User: The target is the gas vesicle synthesis protein GvpO, from Clostridium.
Target sequence: MLMVSIINSVNKFFEEVLEEKCRILGVVKDGENWKSICEVQIDPEYTTRKGIGDMVEIYNVYLDDKQEIVGYEVVSTQRRAMENNGFI
Starting antibody, heavy then light variable domain, each numbered sequentially along its own chain: VH: EVQLVESGGGLVQPGGSLRLSCAASGFSIYLATIHWVRQAPGKGLEWIGEIDGTTLTTNVHEKFKDRFTISVDKAKNSAYLQMNSLRAEDTAVYYCTRFWFNLNTDEKVAVWGQGTLVTVSS VL: DIQLTQSPSSLSASVGDRVTITCRASESVLLNRRNRLQWYQQKPGKAPKLLIYAASKLASGVPSRFSGSGSGTDFTLTISSLQPEDFATYYCQQSVNGITFGQGTKLEIK

Modelled complex:
């Protein structure tokens, strides 16, 4: 299933290349290319010390027409409790 | 080749409005985040804000949010900066830029346009 | 906002000199073991050019005489042997939440 393949590729990329655990918020397609919107938890020790609650860093991960990851960007830092579904 | 090209700058009177364009080529703006940055003559760089082309979520610096709006047009593969209630201190070169990590070359890429000059003067 | 203060604001140096420029952040830019701090070079009439990302990693095509160091709140850009093309203004930049630039350091030929 194509969506499962994308999810597996993105999870493998975070685990093996970025050494982070991600949560995939959504996957979008434009033409033959894909973008996965992912969040990575910011270190709980840092956020607890600052008293700012759960924070995540948003990643845009880019895949080609063969569902291989070709790039990424770090977009923003957000509170996890924020229910803004504008990413999908 | 990846490029960003700004346009729409010019001379405008105080209190006026101007819309700047940022045309992207070599990538889909729908899949990207675009930033706007300005630089007054002889001064430093000042970030204005950003827009995610997919979600249309904007983050505009508090200094500008009342007067400046960022948008995208997927069909034209372009981002826009709408500037209202312009003041003399808004005189600057305006840049659009994109940052991303290219895994094929294992490097962070920063793409900047050439800039477009806005002059706010009577 | 995270404020970035560069030091010095300007300096004069000769070709071949070793130059250091510092950047201090008002709060840590270290998140998840990575510093969200970049250095840019800008020549008159040109857009900024990325030199260093993640505090210490060299961008593509940037000569190895440039290096970055530091973590958390204190960062340094070093040019080990100044070349004629290195006379420019240098900016540090954070990307933790939004973007903030330092005020710039103008490097002039002596």
């Amino acid at each position: 299933m194509l969506m499962v393949s994308i999810i597996n590729s993105v999870n493998k990329f975070f685990e093996e290349v970025l050494e982070e655990k991600c949560r995939i918020l959504g996957v979008v397609k434009d033409g033959e290319n894909w973008k996965s919107i992912c969040e990575v938890q910011i270190d709980p020790e840092y956020t607890t010390r600052k008293g700012i609650g759960d924070m995540v860093e948003i990643y845009n991960v880019y895949l080609d027409d063969k569902q291989e990851i070709v790039g990424y960007e770090v977009v923003s830092t957000q509170r996890r409790a924020m229910e803004n579904n504008g990413f999908i | 080749e990846v490029q960003l090209v700004e346009s729409g700058g010019g001379l405008v009177q105080p209190g006026g409005s101007l819309r700047l364009s940022c045309a992207a080529s070599g990538f889909s703006i729908y899949l990207a985040t675009i930033h706007w940055v300005r630089q007054a003559p002889g001064k430093g760089l000042e970030w204005i804000g950003e827009i995610d082309g997919t979600t249309l979520t904007t983050n505009v610096h508090e200094k500008f949010k009342d007067r400046f709006t960022i948008s995208v047009d997927k069909a034209k593969n372009s981002a826009y900066l709408q500037m209202n209630s312009l003041r003399a201190e808004d005189t600057a070169v305006y840049y659009c830029t994109r940052f991303w990590f290219n895994l094929n070359t294992d490097e962070k890429v920063a793409v900047w346009g050439q800039g477009t000059l806005v002059t706010v003067s009577s | 906002d995270i404020q970035l203060t560069q030091s010095p604001s300007s300096l004069s140096a000769s070709v071949g000199d070793r130059v250091t420029i510092t950047c201090r952040a008002s709060e840590s830019v270290l998140l998840n073991r990575r510093n969200r701090l970049q250095w840019y070079q800008q020549k008159p009439g040109k857009a900024p050019k990325l030199l260093i990302y993640a505090a210490s990693k060299l961008a593509s095509g940037v000569p190895s005489r440039f290096s970055g160091s530091g973590s958390g709140t204190d960062f340094t850009l070093t040019i080990s042997s100044l070349q004629p093309e290195d006379f420019a203004t240098y900016y540090c930049q954070q990307s933790v939440n939004g973007i903030t630039f330092g005020q710039g350091t103008k490097l002039e030929i002596k």
The structures and binding effects discussed here are all computed from models, and none has been measured. The first variant is light N32L, in CDR-L1. In the starting design, N32's side chain hydrogen-bonds to the backbone of target Q41 and D43. True or false: light N32L is predicted to make the antibody a weaker binder of GvpO.

Advisor: False; its predicted binding barely shifts, so the starting design remains the baseline. L32 gives up both hydrogen bonds and instead lies against target E20, V40, I42 and E57. The likely reading is that new nonpolar contact roughly pays for the lost polar contact.

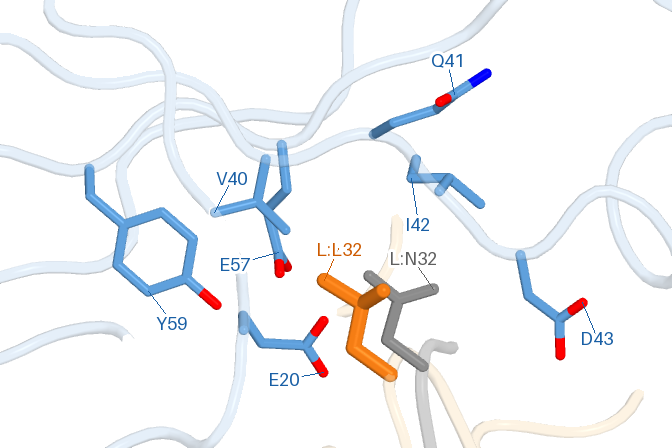
Close-up of light N32L, with the old side chain in gray, the new one in orange and target residues, including E20, V40, Q41, I42 and D43, in blue. These views use one predicted model apiece and draw its polar contacts as dashes; the text follows the consensus of the predictions, so the two can differ.

User: Next is heavy T33N, in CDR-H1. T33 hydrogen-bonds to target E73 through both its backbone and its side chain. After T33N, is the antibody predicted to bind GvpO more or less avidly?

Advisor: More avidly, according to the prediction, and by a plain margin. N33 is carried forward into the baseline. The modelled contacts don't explain the gain: both hydrogen bonds to E73 disappear, and N33 rests against target V75 instead.

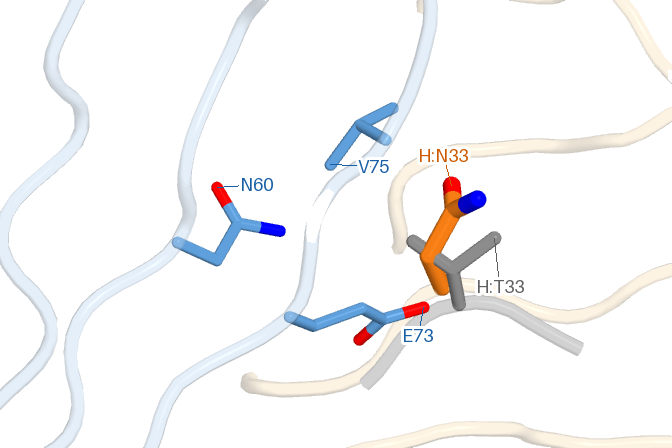
Close-up of heavy T33N beside target N60, E73 and V75.

User: Now heavy F101Y, in CDR-H3. F101 pairs backbone to backbone with target Y72 and stacks its side chain against the same residue. True or false: compared with the baseline, F101Y is predicted to change binding very little.

Advisor: False; predicted binding improves plainly, and Y101 joins N33 in the baseline. Y101 keeps both the backbone pairing and the packing on Y72. Since tyrosine is phenylalanine plus a hydroxyl, that added polarity may help, though no new contact at this position shows how. Nearby, the backbone of heavy L31 now hydrogen-bonds to target K35 rather than Y62.

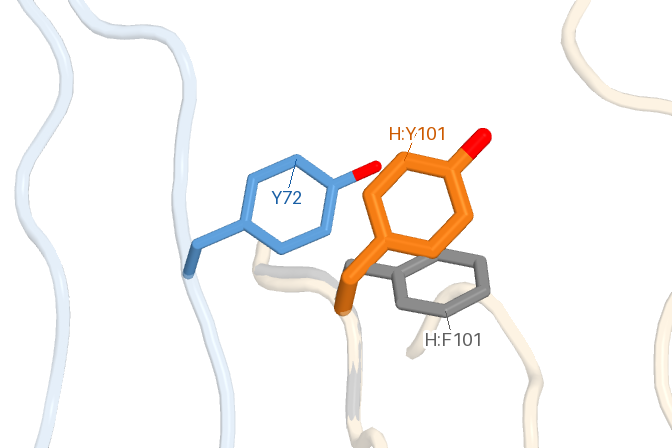
Close-up of heavy F101Y beside target Y72.

User: I wonder if you could help me understand the predicted effect of heavy L103V on how well the antibody recognises GvpO. L103, also in CDR-H3, packs against target F13, V70, G71 and Y72, and its backbone pairs with that of V70.

Advisor: Recognition is predicted to stay essentially the same, and L103 remains in the baseline. V103 keeps the backbone pairing and the contacts with F13, V70 and G71, losing only Y72. Valine is smaller but just as nonpolar, which probably suffices for this greasy patch.

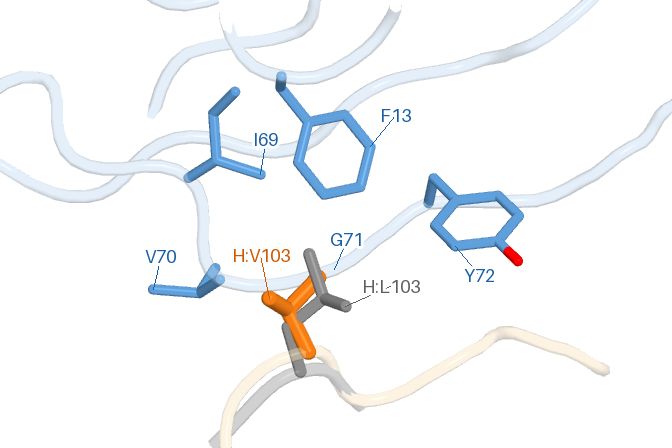
Close-up of heavy L103V beside target F13, I69, V70, G71 and Y72.

User: The following variant is heavy L31D, in CDR-H1. L31 packs on target D30 and N33, and its backbone hydrogen-bonds to target K35. True or false: L31D is predicted to make the antibody a weaker binder.

Advisor: True; it is predicted to become much weaker, so D31 is dropped. It does touch target Y62, by packing and through a backbone hydrogen bond, but it also brings a negative charge close to target D30. Repulsion between the two acids is the likely cost.

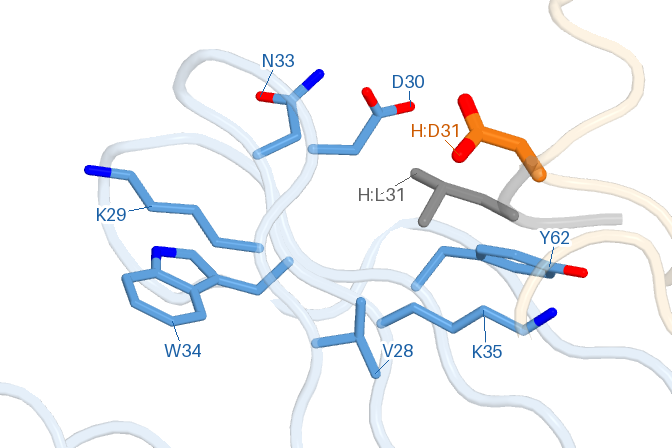
Close-up of heavy L31D beside target residues including V28, D30, N33, K35 and Y62.

User: Back to position 103, this time with heavy L103Y. The baseline leucine still packs on target F13, V70, G71 and Y72 and pairs through its backbone with V70. After L103Y, is predicted binding more or less avid?

Advisor: Less avid, the prediction says, and the baseline keeps L103. Y103 retains the V70 pairing and reaches target V17 and I69, but loses G71 and Y72. Tyrosine is bulkier and more polar than leucine, so it probably suits this nonpolar site less well.

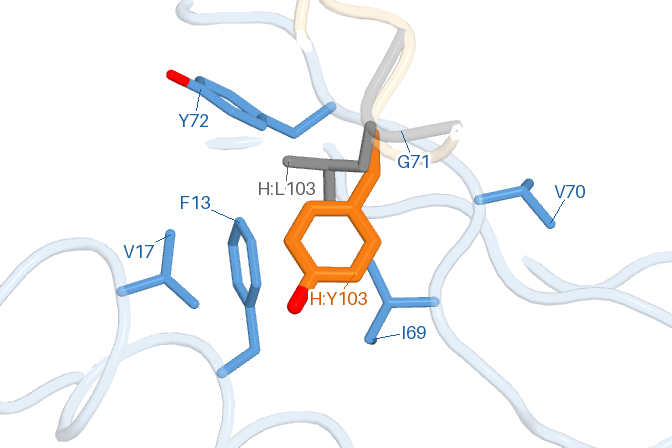
Close-up of heavy L103Y beside target residues including F13, V17, I69, V70 and Y72.

User: Heavy S28A comes next, in CDR-H1. S28 hydrogen-bonds to target D30 and packs on it. True or false: compared with the baseline, S28A is predicted to change binding very little.

Advisor: False; binding is predicted to deteriorate, and S28 stays. A28 has no steady contact with the target. Alanine lacks the hydroxyl, so the lost hydrogen bond to D30 is a reasonable explanation.

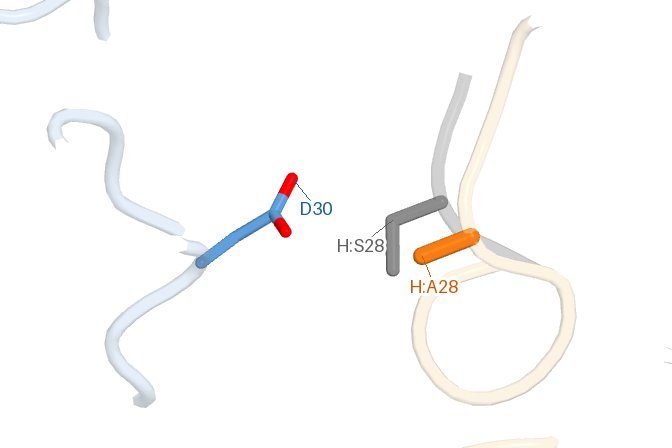
Close-up of heavy S28A beside target D30.

User: I wonder if you could help me understand what heavy F99L is predicted to do to recognition of GvpO. F99 is in CDR-H3, yet it makes only marginal contact, with target E73.

Advisor: Recognition is predicted to suffer, so F99 is kept. L99 has the same marginal contact with E73, so direct contacts at this position don't account for the loss. Swapping an aromatic ring for a smaller side chain could disturb the loop itself, but that is only a possibility.

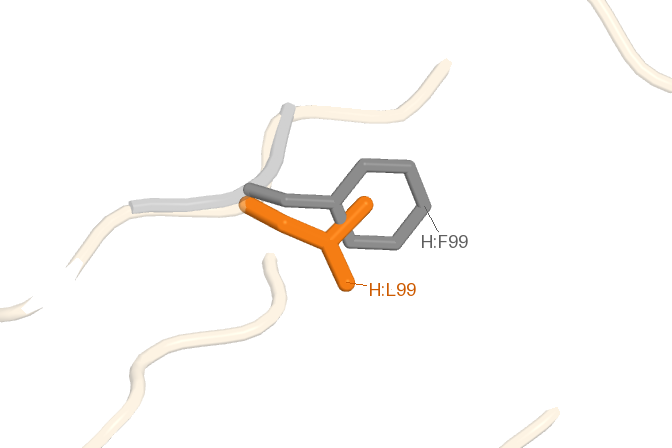
Close-up of heavy F99L, where no target residue is close enough to be drawn.

User: Position 33 returns with heavy N33V. The baseline asparagine packs on target V75. True or false: N33V is predicted to make the antibody a weaker binder.

Advisor: True; it is predicted to become weaker, and N33 holds its place. V33 still packs on V75 and even adds a backbone hydrogen bond to target E73. The visible contacts therefore don't explain the drop, though a polar side chain may simply suit this spot better than a nonpolar one.

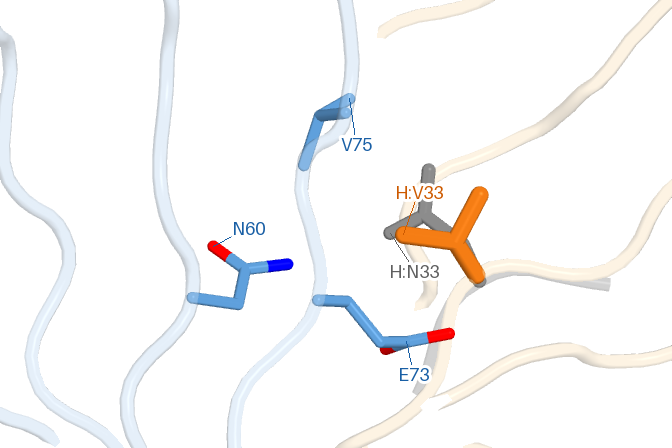
Close-up of heavy N33V beside target N60, E73 and V75.

User: Then heavy Y101W. Y101 packs on target Y72 and pairs with it backbone to backbone. After Y101W, is the antibody predicted to bind more or less avidly?

Advisor: Less avidly, by the model's reckoning, and the baseline retains Y101. W101 preserves both the pairing and the packing, so the contacts here again leave the result unexplained. Tryptophan's greater bulk may be harder to accommodate.

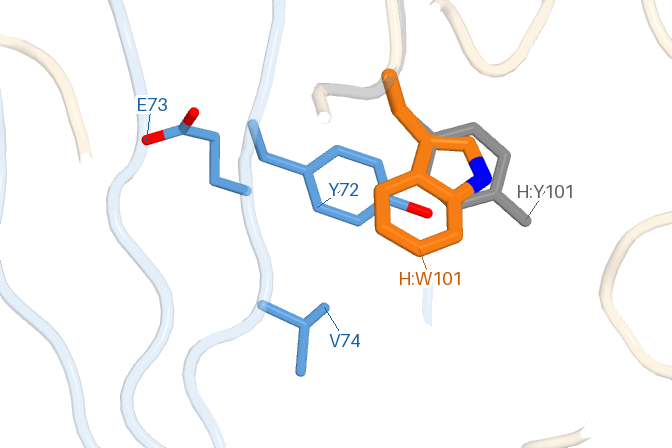
Close-up of heavy Y101W beside target Y72, E73 and V74.

User: One more edit at 103: heavy L103Q. The leucine's neighbours are target F13, V70, G71 and Y72, with the backbone pairing to V70. True or false: L103Q is predicted to change binding very little relative to the baseline.

Advisor: False; predicted binding deteriorates, and L103 stays. Q103 keeps the pairing and touches F13, I69 and V70, but no longer G71 or Y72. Placing a polar amide among mostly nonpolar neighbours is the probable penalty.

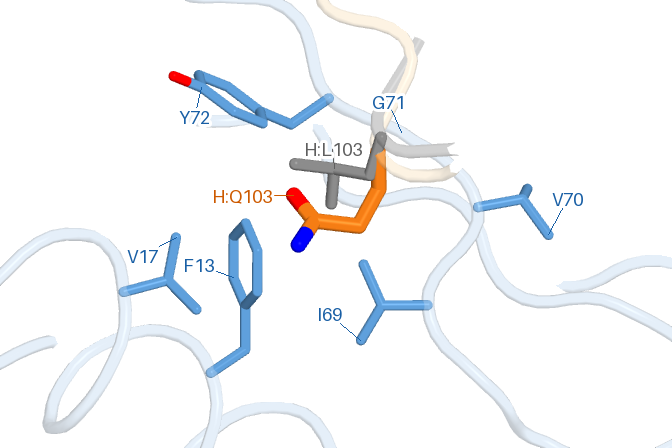
Close-up of heavy L103Q beside target residues including F13, V17, I69, V70 and Y72.

User: I wonder if you could help me understand the predicted effect of heavy Y30F on recognition. Y30, in CDR-H1, packs on target V28 and D30.

Advisor: Recognition is predicted to suffer, and Y30 is retained. F30 still packs on D30 but loses V28. The edit removes only a hydroxyl, so the loss of that polar group beside an acidic residue may matter.

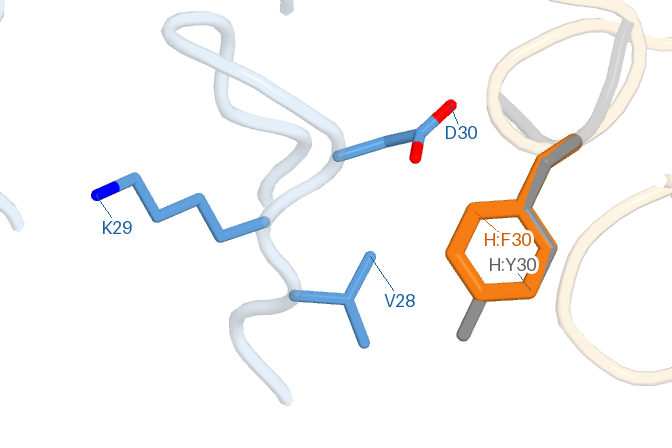
Close-up of heavy Y30F beside target V28, K29 and D30.

User: Next, heavy T54I, in CDR-H2. T54 packs on target V28 and hydrogen-bonds to target K35. True or false: T54I is predicted to make the antibody a weaker binder.

Advisor: True; much weaker, the prediction says, so T54 stays. I54 packs on K35 and I37 but cannot replace the side-chain hydrogen bond to the lysine, which is the likeliest loss. Heavy S28 also loses its hydrogen bond to target D30 in this model.

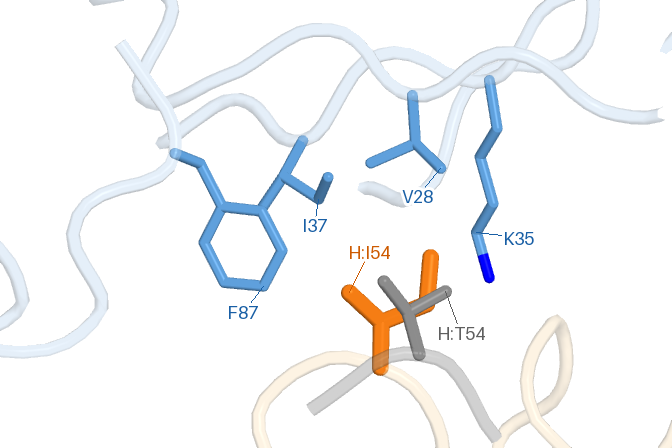
Close-up of heavy T54I beside target V28, K35, I37 and F87.

User: On the light chain, consider N97S, in CDR-L3. N97 only grazes target T77. After N97S, is predicted binding more or less avid?

Advisor: Apparently neither; predicted binding looks unchanged, and the baseline keeps N97. S97 has no steady target contact. With so little contact to begin with, a small effect is unsurprising.

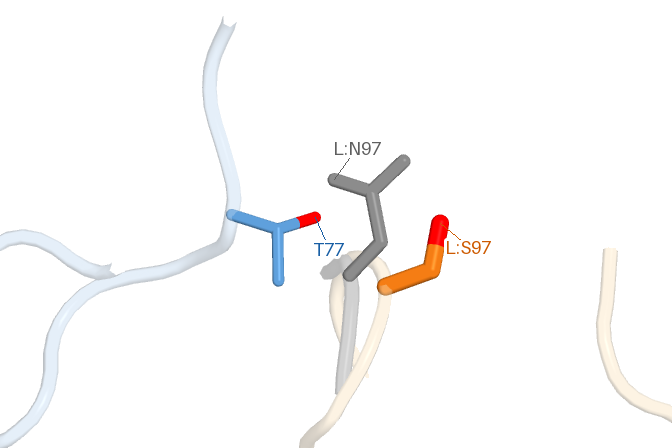
Close-up of light N97S beside target T77.

User: Heavy S28G revisits CDR-H1. S28 offers its hydrogen bond to target D30 and packs there. True or false: compared with the baseline, S28G is predicted to change binding very little.

Advisor: False; binding is predicted to deteriorate sharply, and S28 remains. Like alanine, G28 has no steady target contact, and it too lacks the hydroxyl. This model also loses the salt bridge between heavy K74 and target D30, which may add to the damage.

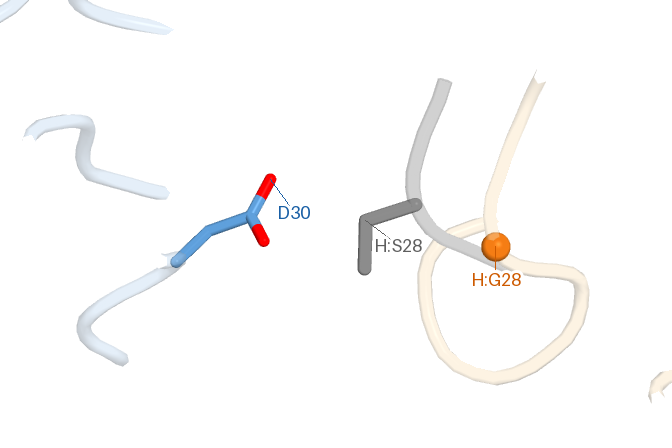
Close-up of heavy S28G beside target D30.

User: I wonder if you could help me understand what heavy D52E is predicted to do to recognition. D52, in CDR-H2, forms a salt bridge with target K35.

Advisor: Recognition is predicted to improve plainly, so E52 enters the baseline alongside N33 and Y101. It keeps the salt bridge, hydrogen-bonds to target N60 and packs on target V75. Glutamate has the same charge on a longer side chain, and that extra reach probably helps.

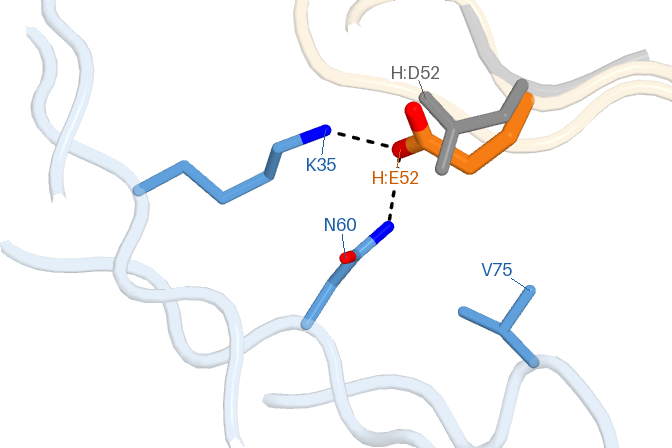
Close-up of heavy D52E beside target K35, N60 and V75.

User: With E52 in place, light N32L can be tested afresh. N32 now packs on target E20 and I42 as well as hydrogen-bonding to the backbone of Q41 and D43. True or false: N32L is predicted to make the antibody a weaker binder.

Advisor: False; predicted binding hardly moves, and N32 stays in the baseline. L32 packs on E20, V40 and E57 but loses the hydrogen bonds. As in the starting design, nonpolar contact seems to offset the polar loss.

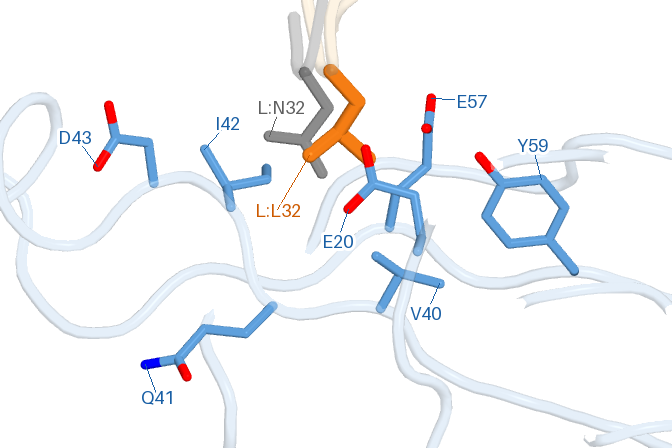
Close-up of light N32L in the newer baseline, beside target residues including E20, V40, Q41, I42 and D43.

User: Finally, heavy E50I, in CDR-H2. E50 has only slight contact with target V75. After E50I, is the antibody predicted to bind more or less avidly?

Advisor: Less avidly, on this prediction, and E50 is kept. I50 has the same slight contact with V75, so its own contacts don't explain the decline. Elsewhere, heavy R98 loses its hydrogen bond to target Y62, which might contribute.

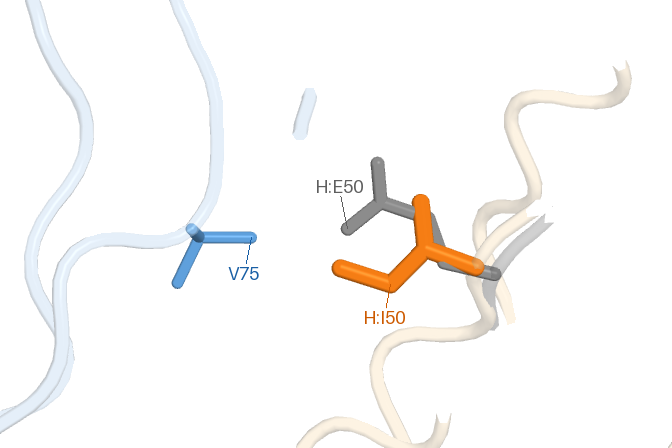
Close-up of heavy E50I beside target V75.

User: Which design comes out best, and what does GvpO seem to want from a binder?

Advisor: The best design carries heavy T33N + F101Y + D52E, and its predicted binding is far stronger than the starting antibody's.
Final antibody, heavy then light: VH: EVQLVESGGGLVQPGGSLRLSCAASGFSIYLANIHWVRQAPGKGLEWIGEIEGTTLTTNVHEKFKDRFTISVDKAKNSAYLQMNSLRAEDTAVYYCTRFWYNLNTDEKVAVWGQGTLVTVSS VL: DIQLTQSPSSLSASVGDRVTITCRASESVLLNRRNRLQWYQQKPGKAPKLLIYAASKLASGVPSRFSGSGSGTDFTLTISSLQPEDFATYYCQQSVNGITFGQGTKLEIK

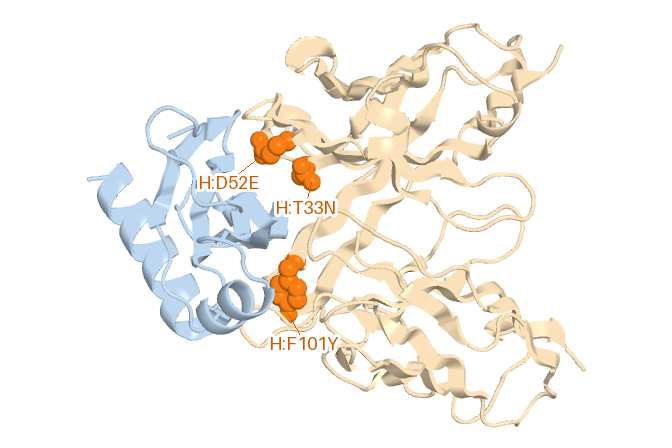
The whole final complex, with the target in pale blue, the antibody in pale orange and the side chains that differ from the start as orange spheres.

The predictions favor matching each part of the target's surface with its own chemistry. Near target K35, they favor an acid at heavy 52, with glutamate ahead of aspartate, and a threonine at heavy 54 rather than isoleucine. Beside target D30, they favor keeping leucine at heavy 31 and avoiding an acid there. They also favor serine at heavy 28 over alanine or glycine, and tyrosine at heavy 30 over phenylalanine. Those two preferences come from tests made before E52 arrived, and neither residue is among the main contacts of the final model, so they are less certain now.

At the nonpolar patch around target F13 and V70, heavy 103 should be aliphatic: leucine and valine look equivalent, while tyrosine and glutamine are disfavored. Against target Y72, tyrosine at heavy 101 is preferred to phenylalanine or tryptophan. Asparagine at heavy 33 is preferred to threonine or valine, though the contacts don't show why. Heavy F99 and E50 are best left alone, despite touching little.

The light chain appears more forgiving where it was tested: position 32 accepts asparagine or leucine, and 97 accepts asparagine or serine. Its charged residues were never varied, but the final model pairs light R33 with target E20, R36 with E57, and E27 with K50, so keeping those opposite charges is a sensible expectation, not a tested lesson.